User: The target is an ATP-grasp domain-containing protein from Paenibacillus.

Target sequence: MHLLFCSDPLDSKSVDMDYREEYEVACSLGFDTGLVNFDHIIQDELAGAAPFIVPKRIREHIAKRGNEHVNALYRGWMLSPKAYEAWTALLETHRIRMLTSAKSYRNCHYFPDSYPIIQEFTPRSVCLERNQLTTEYIQEAAKSFGASALMVKDFVKSRKHDWLEACYIPDASDQEHVERVVRRFVELQGAEMNGGIVLREFVNLEFLTNHPKSGMPLSKEYRIFFMFGEPIFMVNYWDEVAYEEVRSDLEDFIKIAAQVRSPFFTMDIARTQAGQWIIIELGDGQVSGLPEHTDLEAFYTSLKNAVVNRGLW

Starting binder: GPSIPYLKELYDQLMRMLENGEPLEAIRDKYQEVIAYGKKVAAVYPRFKRAVEVLEEGLREINKEIDYLNQ

Co-folded model of the target and the binder:
């Protein structure tokens, strides 16, 4: 099994500083690794990019082992589904098979693709493609929420730091305000906007604590990593709650996770002020972050064990 | 907007100057040029922020060496 990490954006021979600890732990646990240049992956055309995005070290390993395919996973910066598809197709021509297909990546990375799977347990949402950002479509989408409060995000991210300007809408029936927030969100996202937009019913989450550096209020939220349909690691930010302490409350979510069409994904869950667990969103496991002070040895040991048990090491 | 390929060219110039042992003040001036442009790139592409921080550390080390030699 090979892990592909981003190289430093200026030095292709070094791992990206944001992924250095993950890289070192993965190497220490026996993962074969390769470095890939993120800026070359995200180009509109991949002509001539192979030396930077198809790791030479892995190609040499394949050649020494009789030119057989190897399995790979990525741990790095988020890619559009289009960029991921083009890159993984190129890797396949070099006998490097990403375990997560382009379709599986999109199924978890883009909210509209995952919404039908999680719909029963996630706040009601309406999605607008980039070509549907007209006044008429925005107003029609907002109408379905009545007077409910909304949040705005693109298919991947919200702008919580621009709360009133580009995220929160207190009353969906105020169509002028809805359009103003949506259009400001789109403007601020610019070239970095992921697909279209999502209008989602706002839900108050249970307060946990304030962030020790920024003072920002933190909610009772968790990220659970799944490999081959089974939970392998729960991200524990400021809360010392073990997965086993909450597992019985999450039985329906675990059943849904087993039906998610991806080998490696995340489920972000949160508890509402009313005491209900909800699914916030899915994510692709290759691009889902790990907070500072995460037990990386435990994370990569769990990942290794899942891969070994599946016979894909 | 700012050019990632141009930043890479400036970086490569700096690395060649370091490898060739160019005068410390010339290396300092090139560091400053790369950092200034790197900050423009990082304002649009945040993944460059850590790379610019590494360059700033390098500049601090060059300045320490210049100061030492001027004693």
């Amino acid at each position: 099994m090979h892990l592909l990490f981003c190289s430093d954006p200026l030095d292709s021979k070094s791992v990206d500083m944001d992924y250095r600890e993950e890289y070192e732990v993965a190497c220490s646990l026996g993962f074969d690794t390769g470095l890939v240049n993120f800026d070359h992956i995200i180009q509109d055309e991949l002509a001539g990019a192979a030396p930077f995005i198809v790791p030479k070290r892995i190609r040499e390993h394949i050649a020494k082992r009789g030119n057989e395919h190897v399995n790979a996973l990525y741990r790095g910066w988020m890619l559009s589904p289009k960029a991921y598809e083009a890159w993984t197709a190129l890797l396949e021509t070099h006998r490097i098979r990403m375990l997560t297909s382009a379709k599986s990546y999109r199924n978890c990375h883009y909210f509209p693709d995952s919404y039908p799977i999680i719909q029963e347990f996630t706040p009601r949402s309406v999605c607008l493609e980039r070509n549907q950002l007209t006044t008429e479509y925005i107003q029609e989408a907002a109408k379905s929420f009545g007077a409910s409060a909304l949040m705005v995000k693109d298919f991947v991210k919200s702008r919580k730091h621009d709360w009133l300007e580009a995220c929160y809408i207190p009353d969906a029936s105020d169509q002028e305000h809805v359009e103003r927030v949506v259009r400001r969100f789109v403007e601020l996202q610019g070239a970095e906007m992921n697909g279209g937009i999502v209008l989602r019913e706002f839900v108050n989450l249970e307060f946990l604590t304030n962030h020790p550096k920024s003072g920002m209020p933190l909610s009772k939220e968790y990220r659970i990593f799944f490999m081959f349909g089974e939970p392998i690691f729960m991200v524990n930010y400021w809360d010392e709650v073990a997965y086993e302490e909450v597992r019985s409350d999450l039985e329906d979510f675990i059943k849904i996770a087993a039906q998610v069409r991806s080998p490696f994904f995340t489920m972000d869950i949160a508890r509402t002020q009313a005491g209900q667990w909800i699914i916030i969103e899915l994510g692709d496991g290759q691009v889902s972050g790990l907070p500072e002070h995460t037990d990386l040895e435990a994370f990569y040991t769990s990942l290794k064990n899942a891969v070994v048990n599946r016979g894909l090491w | 907007g700012p050019s990632i390929p141009y930043l890479k060219e400036l970086y490569d110039q700096l690395m060649r100057m370091l490898e060739n042992g160019e005068p410390l003040e010339a290396i300092r001036d090139k560091y400053q040029e790369v950092i200034a442009y790197g900050k423009k790139v990082a304002a649009v592409y945040p993944r460059f922020k850590r790379a610019v921080e590494v360059l700033e550390e390098g500049l601090r080390e060059i300045n320490k060496e210049i100061d030492y030699l001027n004693q």

Model: All structures and changes in binding here come from computation, not measurement.

User: The first trial combines four binder mutations: Lys8 to Glu, Val44 to Glu, Ala51 to Met and Leu55 to Glu. What happens?

Model: Originally, Lys8 forms a salt bridge with target Asp39, Ala51 rests against target Leu10, Leu55 grazes that leucine, and Val44 has no steady contact. Predicted binding is much weaker, and the variant cannot be placed reliably. Added negative charge may suit this acidic site poorly, but no single mutation can be blamed.

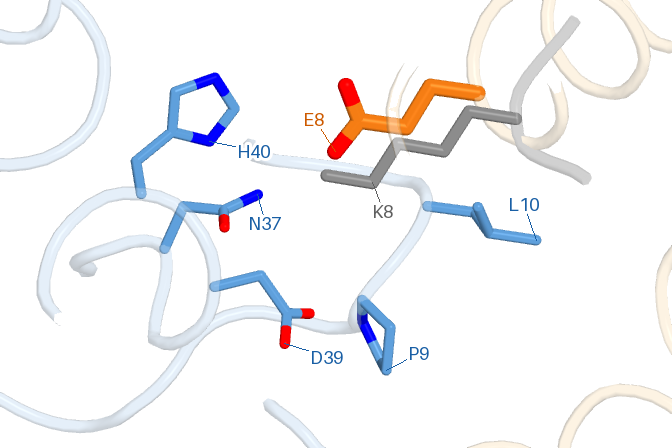
Lys8 to Glu near target Leu10, Asp39 and His40, with the old side chain gray, the new one orange and target residues blue. Each close-up shows one of several predicted models, with close polar atoms joined by dashes; the text counts only contacts that most of the models share.

User: What about Leu55 to Ser alone?

Model: Leu55, in the binder's third helix, only brushes target Leu10. Computed binding goes down, with no dependable pose. Serine may be too short to reach the target, or may support the helix less well.

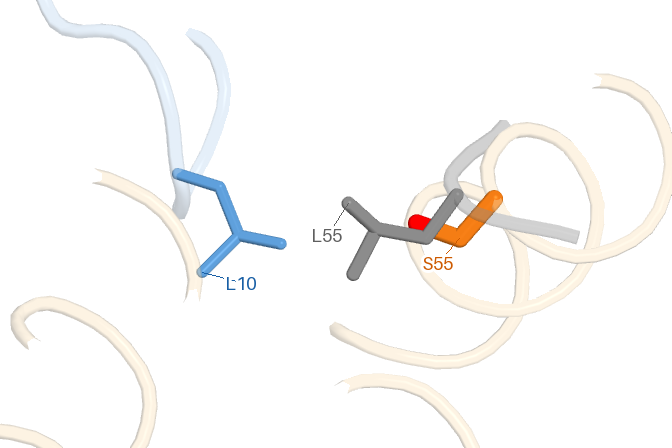
Leu55 to Ser beside target Leu10.

User: And Arg50 to Gln?

Model: Arg50, on the same helix, lies against target Met17. The calculation strongly disfavors the mutation. Without a trustworthy pose the cause is unclear, and the starting design remains the incumbent.

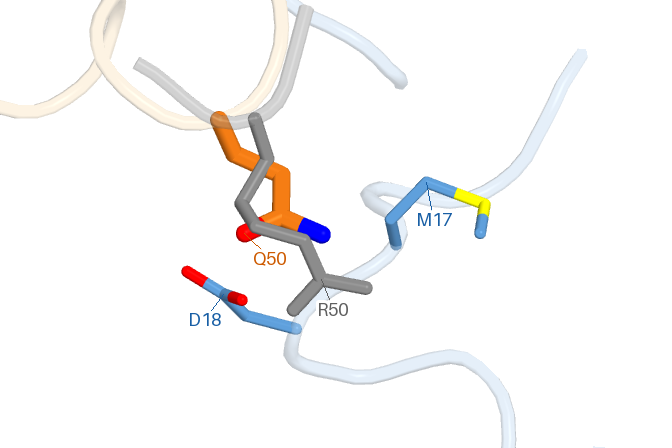
Arg50 to Gln near target Met17 and Asp18.

User: How does Leu7 to Ile fare?

Model: Leu7, in the first helix, contacts target Leu10. Predicted binding is stronger, so Ile7 is carried forward. It touches the same leucine; its different branching may fit better, though the contacts do not explain the gain.

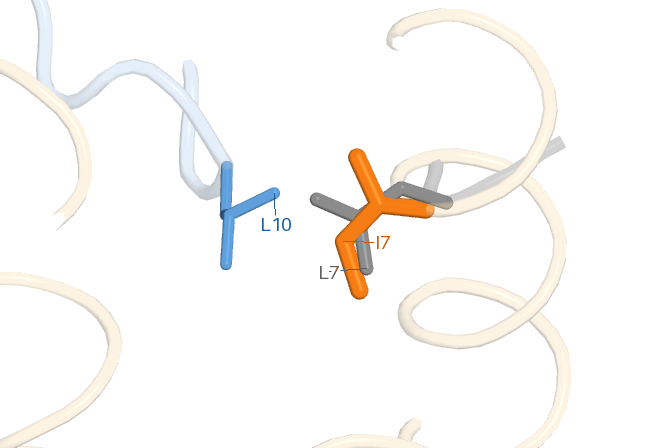
Leu7 to Ile beside target Leu10.

User: What does Phe48 to Leu do?

Model: Phe48, in the third helix, sits against target Pro9 and Leu10. The predicted effect is negative, and Phe48 stays. The variant's placement is uncertain, but leucine may cover this nonpolar loop less well than a broad ring does.

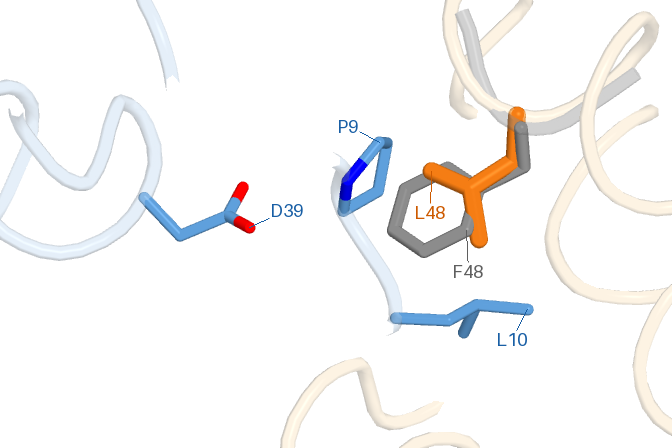
Phe48 to Leu with target Pro9, Leu10 and Asp39.

User: What about Leu55 to Arg?

Model: Leu55 has only its glancing contact with target Leu10. Computed binding goes up sharply, making this the incumbent. Arg55 lies against Leu10 and forms a salt bridge with target Asp8, so its long stem and positive tip probably both help. The gain comes although binder Lys8 loses its bridge to target Asp39, and binder Phe48 and Ala51 lose their packing against Leu10.

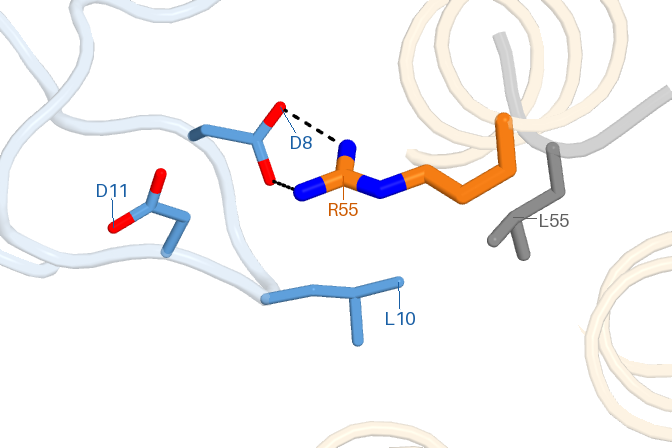
Leu55 to Arg with target Asp8, Leu10 and Asp11.

User: And Ala51 to Gly?

Model: In the incumbent, Ala51 touches target Pro9. The mutation is predicted to be highly deleterious and is dropped. No reliable pose emerges; glycine removes the contacting methyl group and may also loosen the third helix.

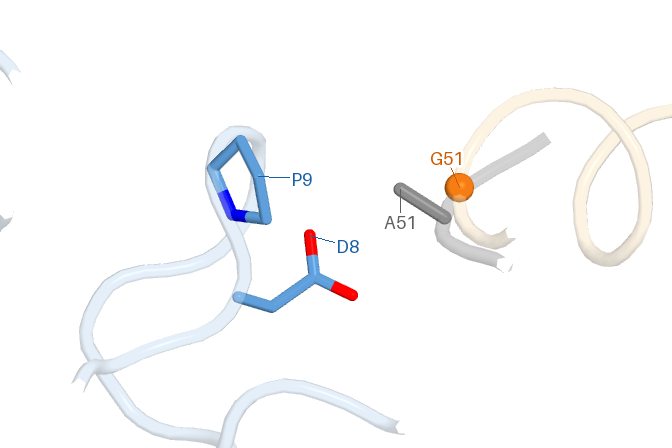
Ala51 to Gly near target Asp8 and Pro9.

User: What happens with Arg47 to Asp?

Model: Arg47, in the third helix, leans on target Phe38 and Trp77 and pairs with target Asp39. Predicted binding is far weaker, so the incumbent stands. The binder adopts a different pose, with Asp47 against Asp39. Repulsion between like charges and lost packing on the aromatic rings are likely causes.

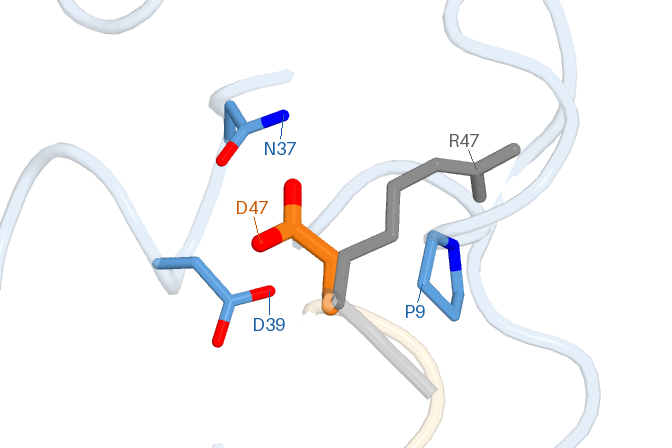
Arg47 to Asp near target Pro9, Asn37 and Asp39, with the old binder laid onto the new pose.

User: How about Val54 to Arg?

Model: Val54, further along that helix, contacts target Met17. The calculation disfavors the mutation, and valine stays. Arg54 keeps the contact and adds a salt bridge to target Asp8, so the contacts alone do not explain the loss. It may compete with neighboring binder Arg55 for that aspartate.

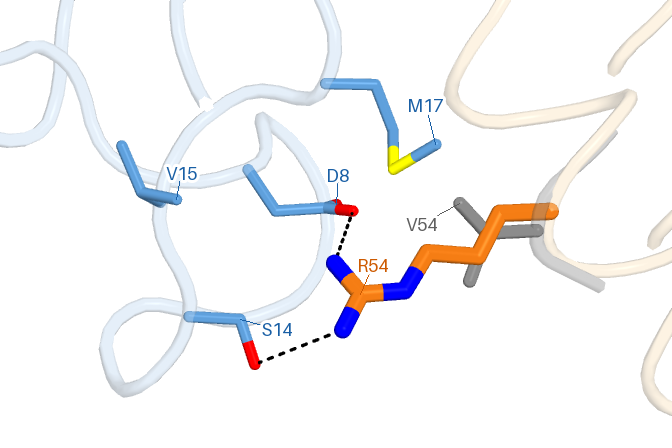
Val54 to Arg with target Asp8, Ser14, Val15 and Met17.

User: And Phe48 to Ile?

Model: Phe48 now rests on target Pro9. The predicted effect is strongly negative, leaving the incumbent unchanged. Ile48 still touches Pro9, but taken with the leucine trial, this suggests that the ring's size or flat shape matters beyond simply being hydrophobic.

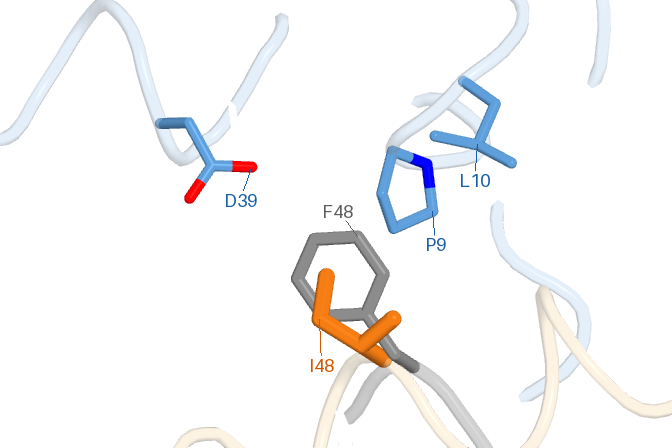
Phe48 to Ile with target Pro9, Leu10 and Asp39.

User: What about Ile7 to Trp, Lys8 to Leu, Arg47 to Val and Arg55 to His together?

Model: Ile7 contacts target Leu10, while Lys8 skims target Pro9, Leu10, Asn37, Asp39 and His40. Arg47 engages target Phe38, Asp39 and Trp77, and Arg55 engages target Asp8 and Leu10. Computed binding goes down steeply, and none of the mutations is kept. The pose is unresolved. Removing the salt-bridging arginines may contribute, but the effects cannot be separated.

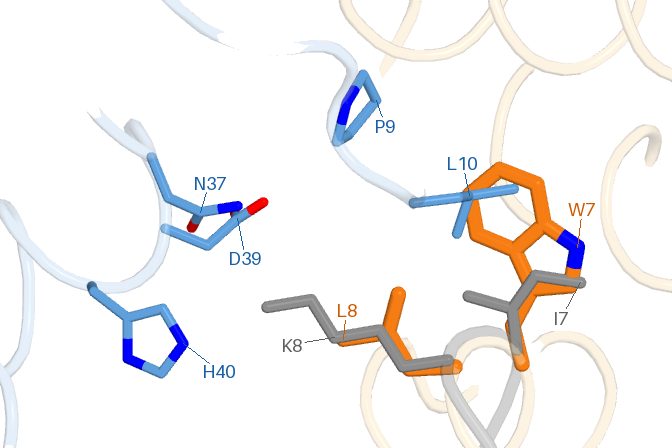
Lys8 to Leu and Ile7 to Trp near target Leu10 and Asp39, with the variant laid onto the earlier design's pose.

User: What about Gly1 to Met, Tyr11 to His, Arg47 to Trp and Arg50 to Asn together?

Model: Gly1 has no steady partner, and Tyr11, in the first helix, touches target Leu10 and Asp11. Arg47 still meets target Phe38, Asp39 and Trp77, while Arg50 lies on target Met17 and Asp18. The combination is predicted to be beneficial and becomes the incumbent.

Met1 makes no lasting contact. His11 rests on target Leu10 and hydrogen-bonds to its backbone. Trp47 spreads over target Pro9, Phe38, Asp39, Ile42 and Trp77. Asn50 hydrogen-bonds to target Asp16 and Asp18 and still touches Met17. Binder Lys8 regains its salt bridge, and binder Phe48 and Ala51 return to Leu10. Broader packing and new hydrogen bonds plausibly help, though no mutation earns the credit alone.

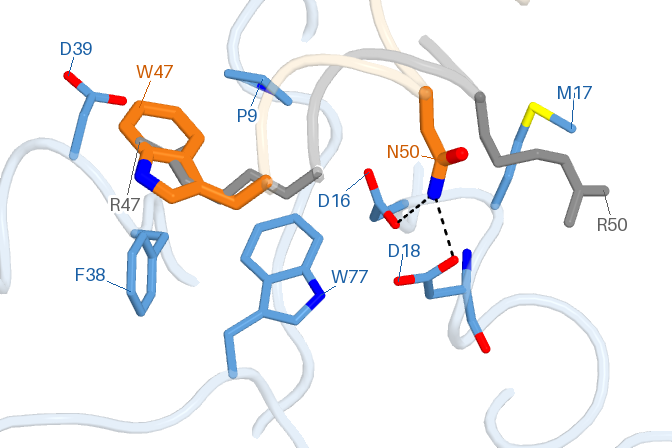
Arg47 to Trp and Arg50 to Asn with target Asp16, Met17, Asp18, Phe38 and Trp77.

User: How do Lys8 to Trp, Phe48 to Arg, Glu53 to Tyr and Arg55 to Tyr fare as a set?

Model: Beforehand, Lys8 pairs with target Asp39, Phe48 covers target Pro9 and Leu10, Glu53 touches target Met17, and Arg55 meets target Asp8 and Leu10. Predicted binding is much weaker, so the set is discarded.

Trp8 touches Leu10 and hydrogen-bonds to Asp39, Arg48 forms a salt bridge with Asp39, Tyr53 has no steady contact, and Tyr55 keeps only Leu10. Despite some new contacts elsewhere, binder Ile7 and His11 let go of Leu10. A looser hold on the target's Asp8 to Leu10 stretch may be responsible.

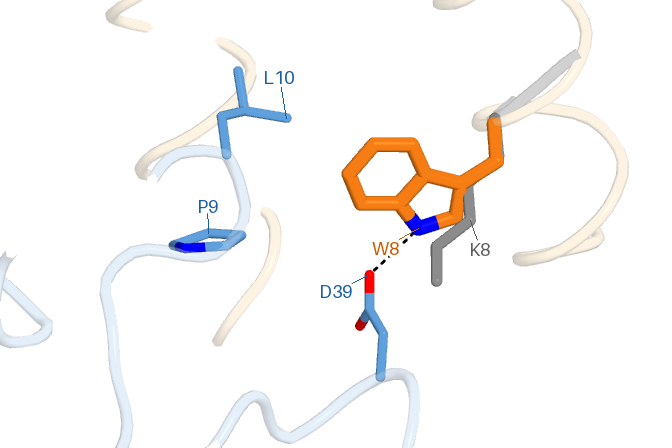
Lys8 to Trp near target Pro9, Leu10 and Asp39, with the old binder laid onto the new pose.

User: And Val54 to Ile?

Model: Val54 sits against target Met17. The mutation is predicted to be neutral, so valine stays. Ile54 makes the same contact, and its extra carbon apparently adds little.

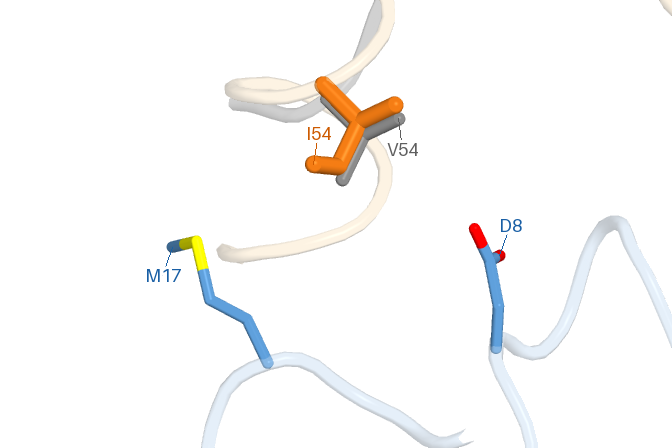
Val54 to Ile near target Asp8 and Met17.

User: What does Lys8 to Tyr do?

Model: Lys8 reaches from the first helix to pair with target Asp39. The calculation heavily disfavors the mutation, and lysine is retained. Tyr8 lies against target Leu10 and His40, binder Ile4 picks up Asp39, and binder Trp47 loses target Pro9. Losing the positive charge probably matters, although the earlier Arg55 gain came without this bridge, so the ring's bulk may also contribute.

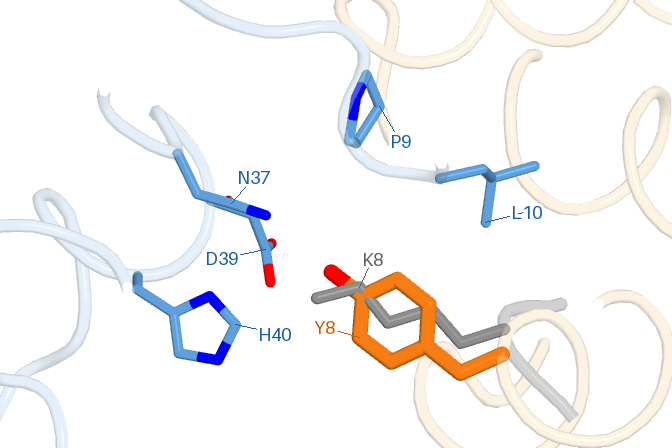
Lys8 to Tyr with target Leu10, Asp39 and His40.

User: And Trp47 to Phe?

Model: Trp47 covers target Pro9, Phe38, Asp39, Ile42 and Trp77. Computed binding is essentially unchanged, and the incumbent stands. Phe47 reaches the same residues, while binder Ile4 gains contact with Asp39. Either aromatic side chain seems able to cover this patch.

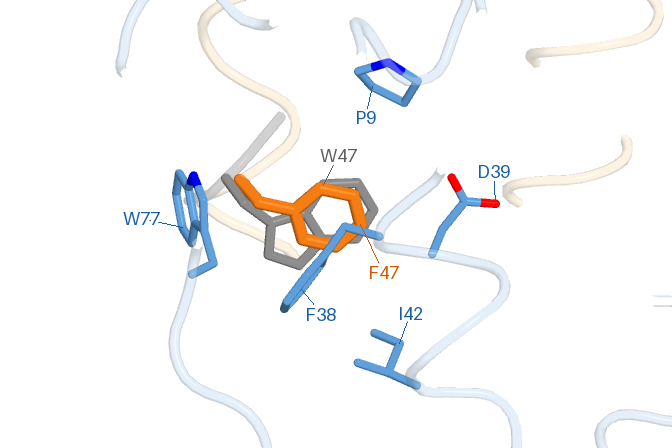
Trp47 to Phe with target Pro9, Phe38, Asp39, Ile42 and Trp77.

User: Which design is best overall?

Model: The incumbent, whose predicted binding is far stronger than the starting design's, with a confidently modelled interface. It carries Gly1 to Met, Leu7 to Ile, Tyr11 to His, Arg47 to Trp, Arg50 to Asn and Leu55 to Arg.

Final binder: MPSIPYIKELHDQLMRMLENGEPLEAIRDKYQEVIAYGKKVAAVYPWFKNAVEVREEGLREINKEIDYLNQ

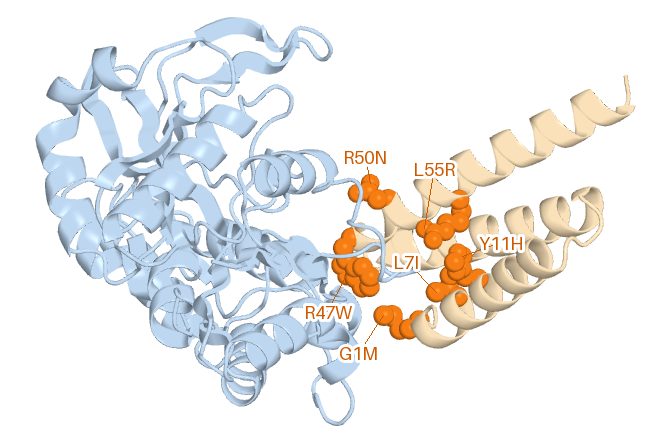
The final complex, with the target pale blue, the binder pale orange and side chains that differ from the start as orange spheres.

User: What does this target want from a binder?

Model: The predictions favor nonpolar packing around target Pro9 and Leu10, supplied by binder Ile7, the ring of Phe48 and the methyl group of Ala51. They also favor positive side chains flanking it, with binder Arg55 at target Asp8 and binder Lys8 at target Asp39.

At binder position 47, Trp and Phe serve about equally against target Phe38, Ile42 and Trp77. At position 54, Val or Ile suits target Met17. Binder His11 and Asn50 offer hydrogen bonds to the target's Leu10 backbone and its Asp16 and Asp18, respectively, though their support comes only from a combined trial.

The calculations argue against Tyr at binder position 8, Asp at 47, Leu or Ile at 48, Gln at 50, Gly at 51 and Ser at 55. They also disfavor Arg at 54, where an extra salt bridge accompanies weaker predicted binding.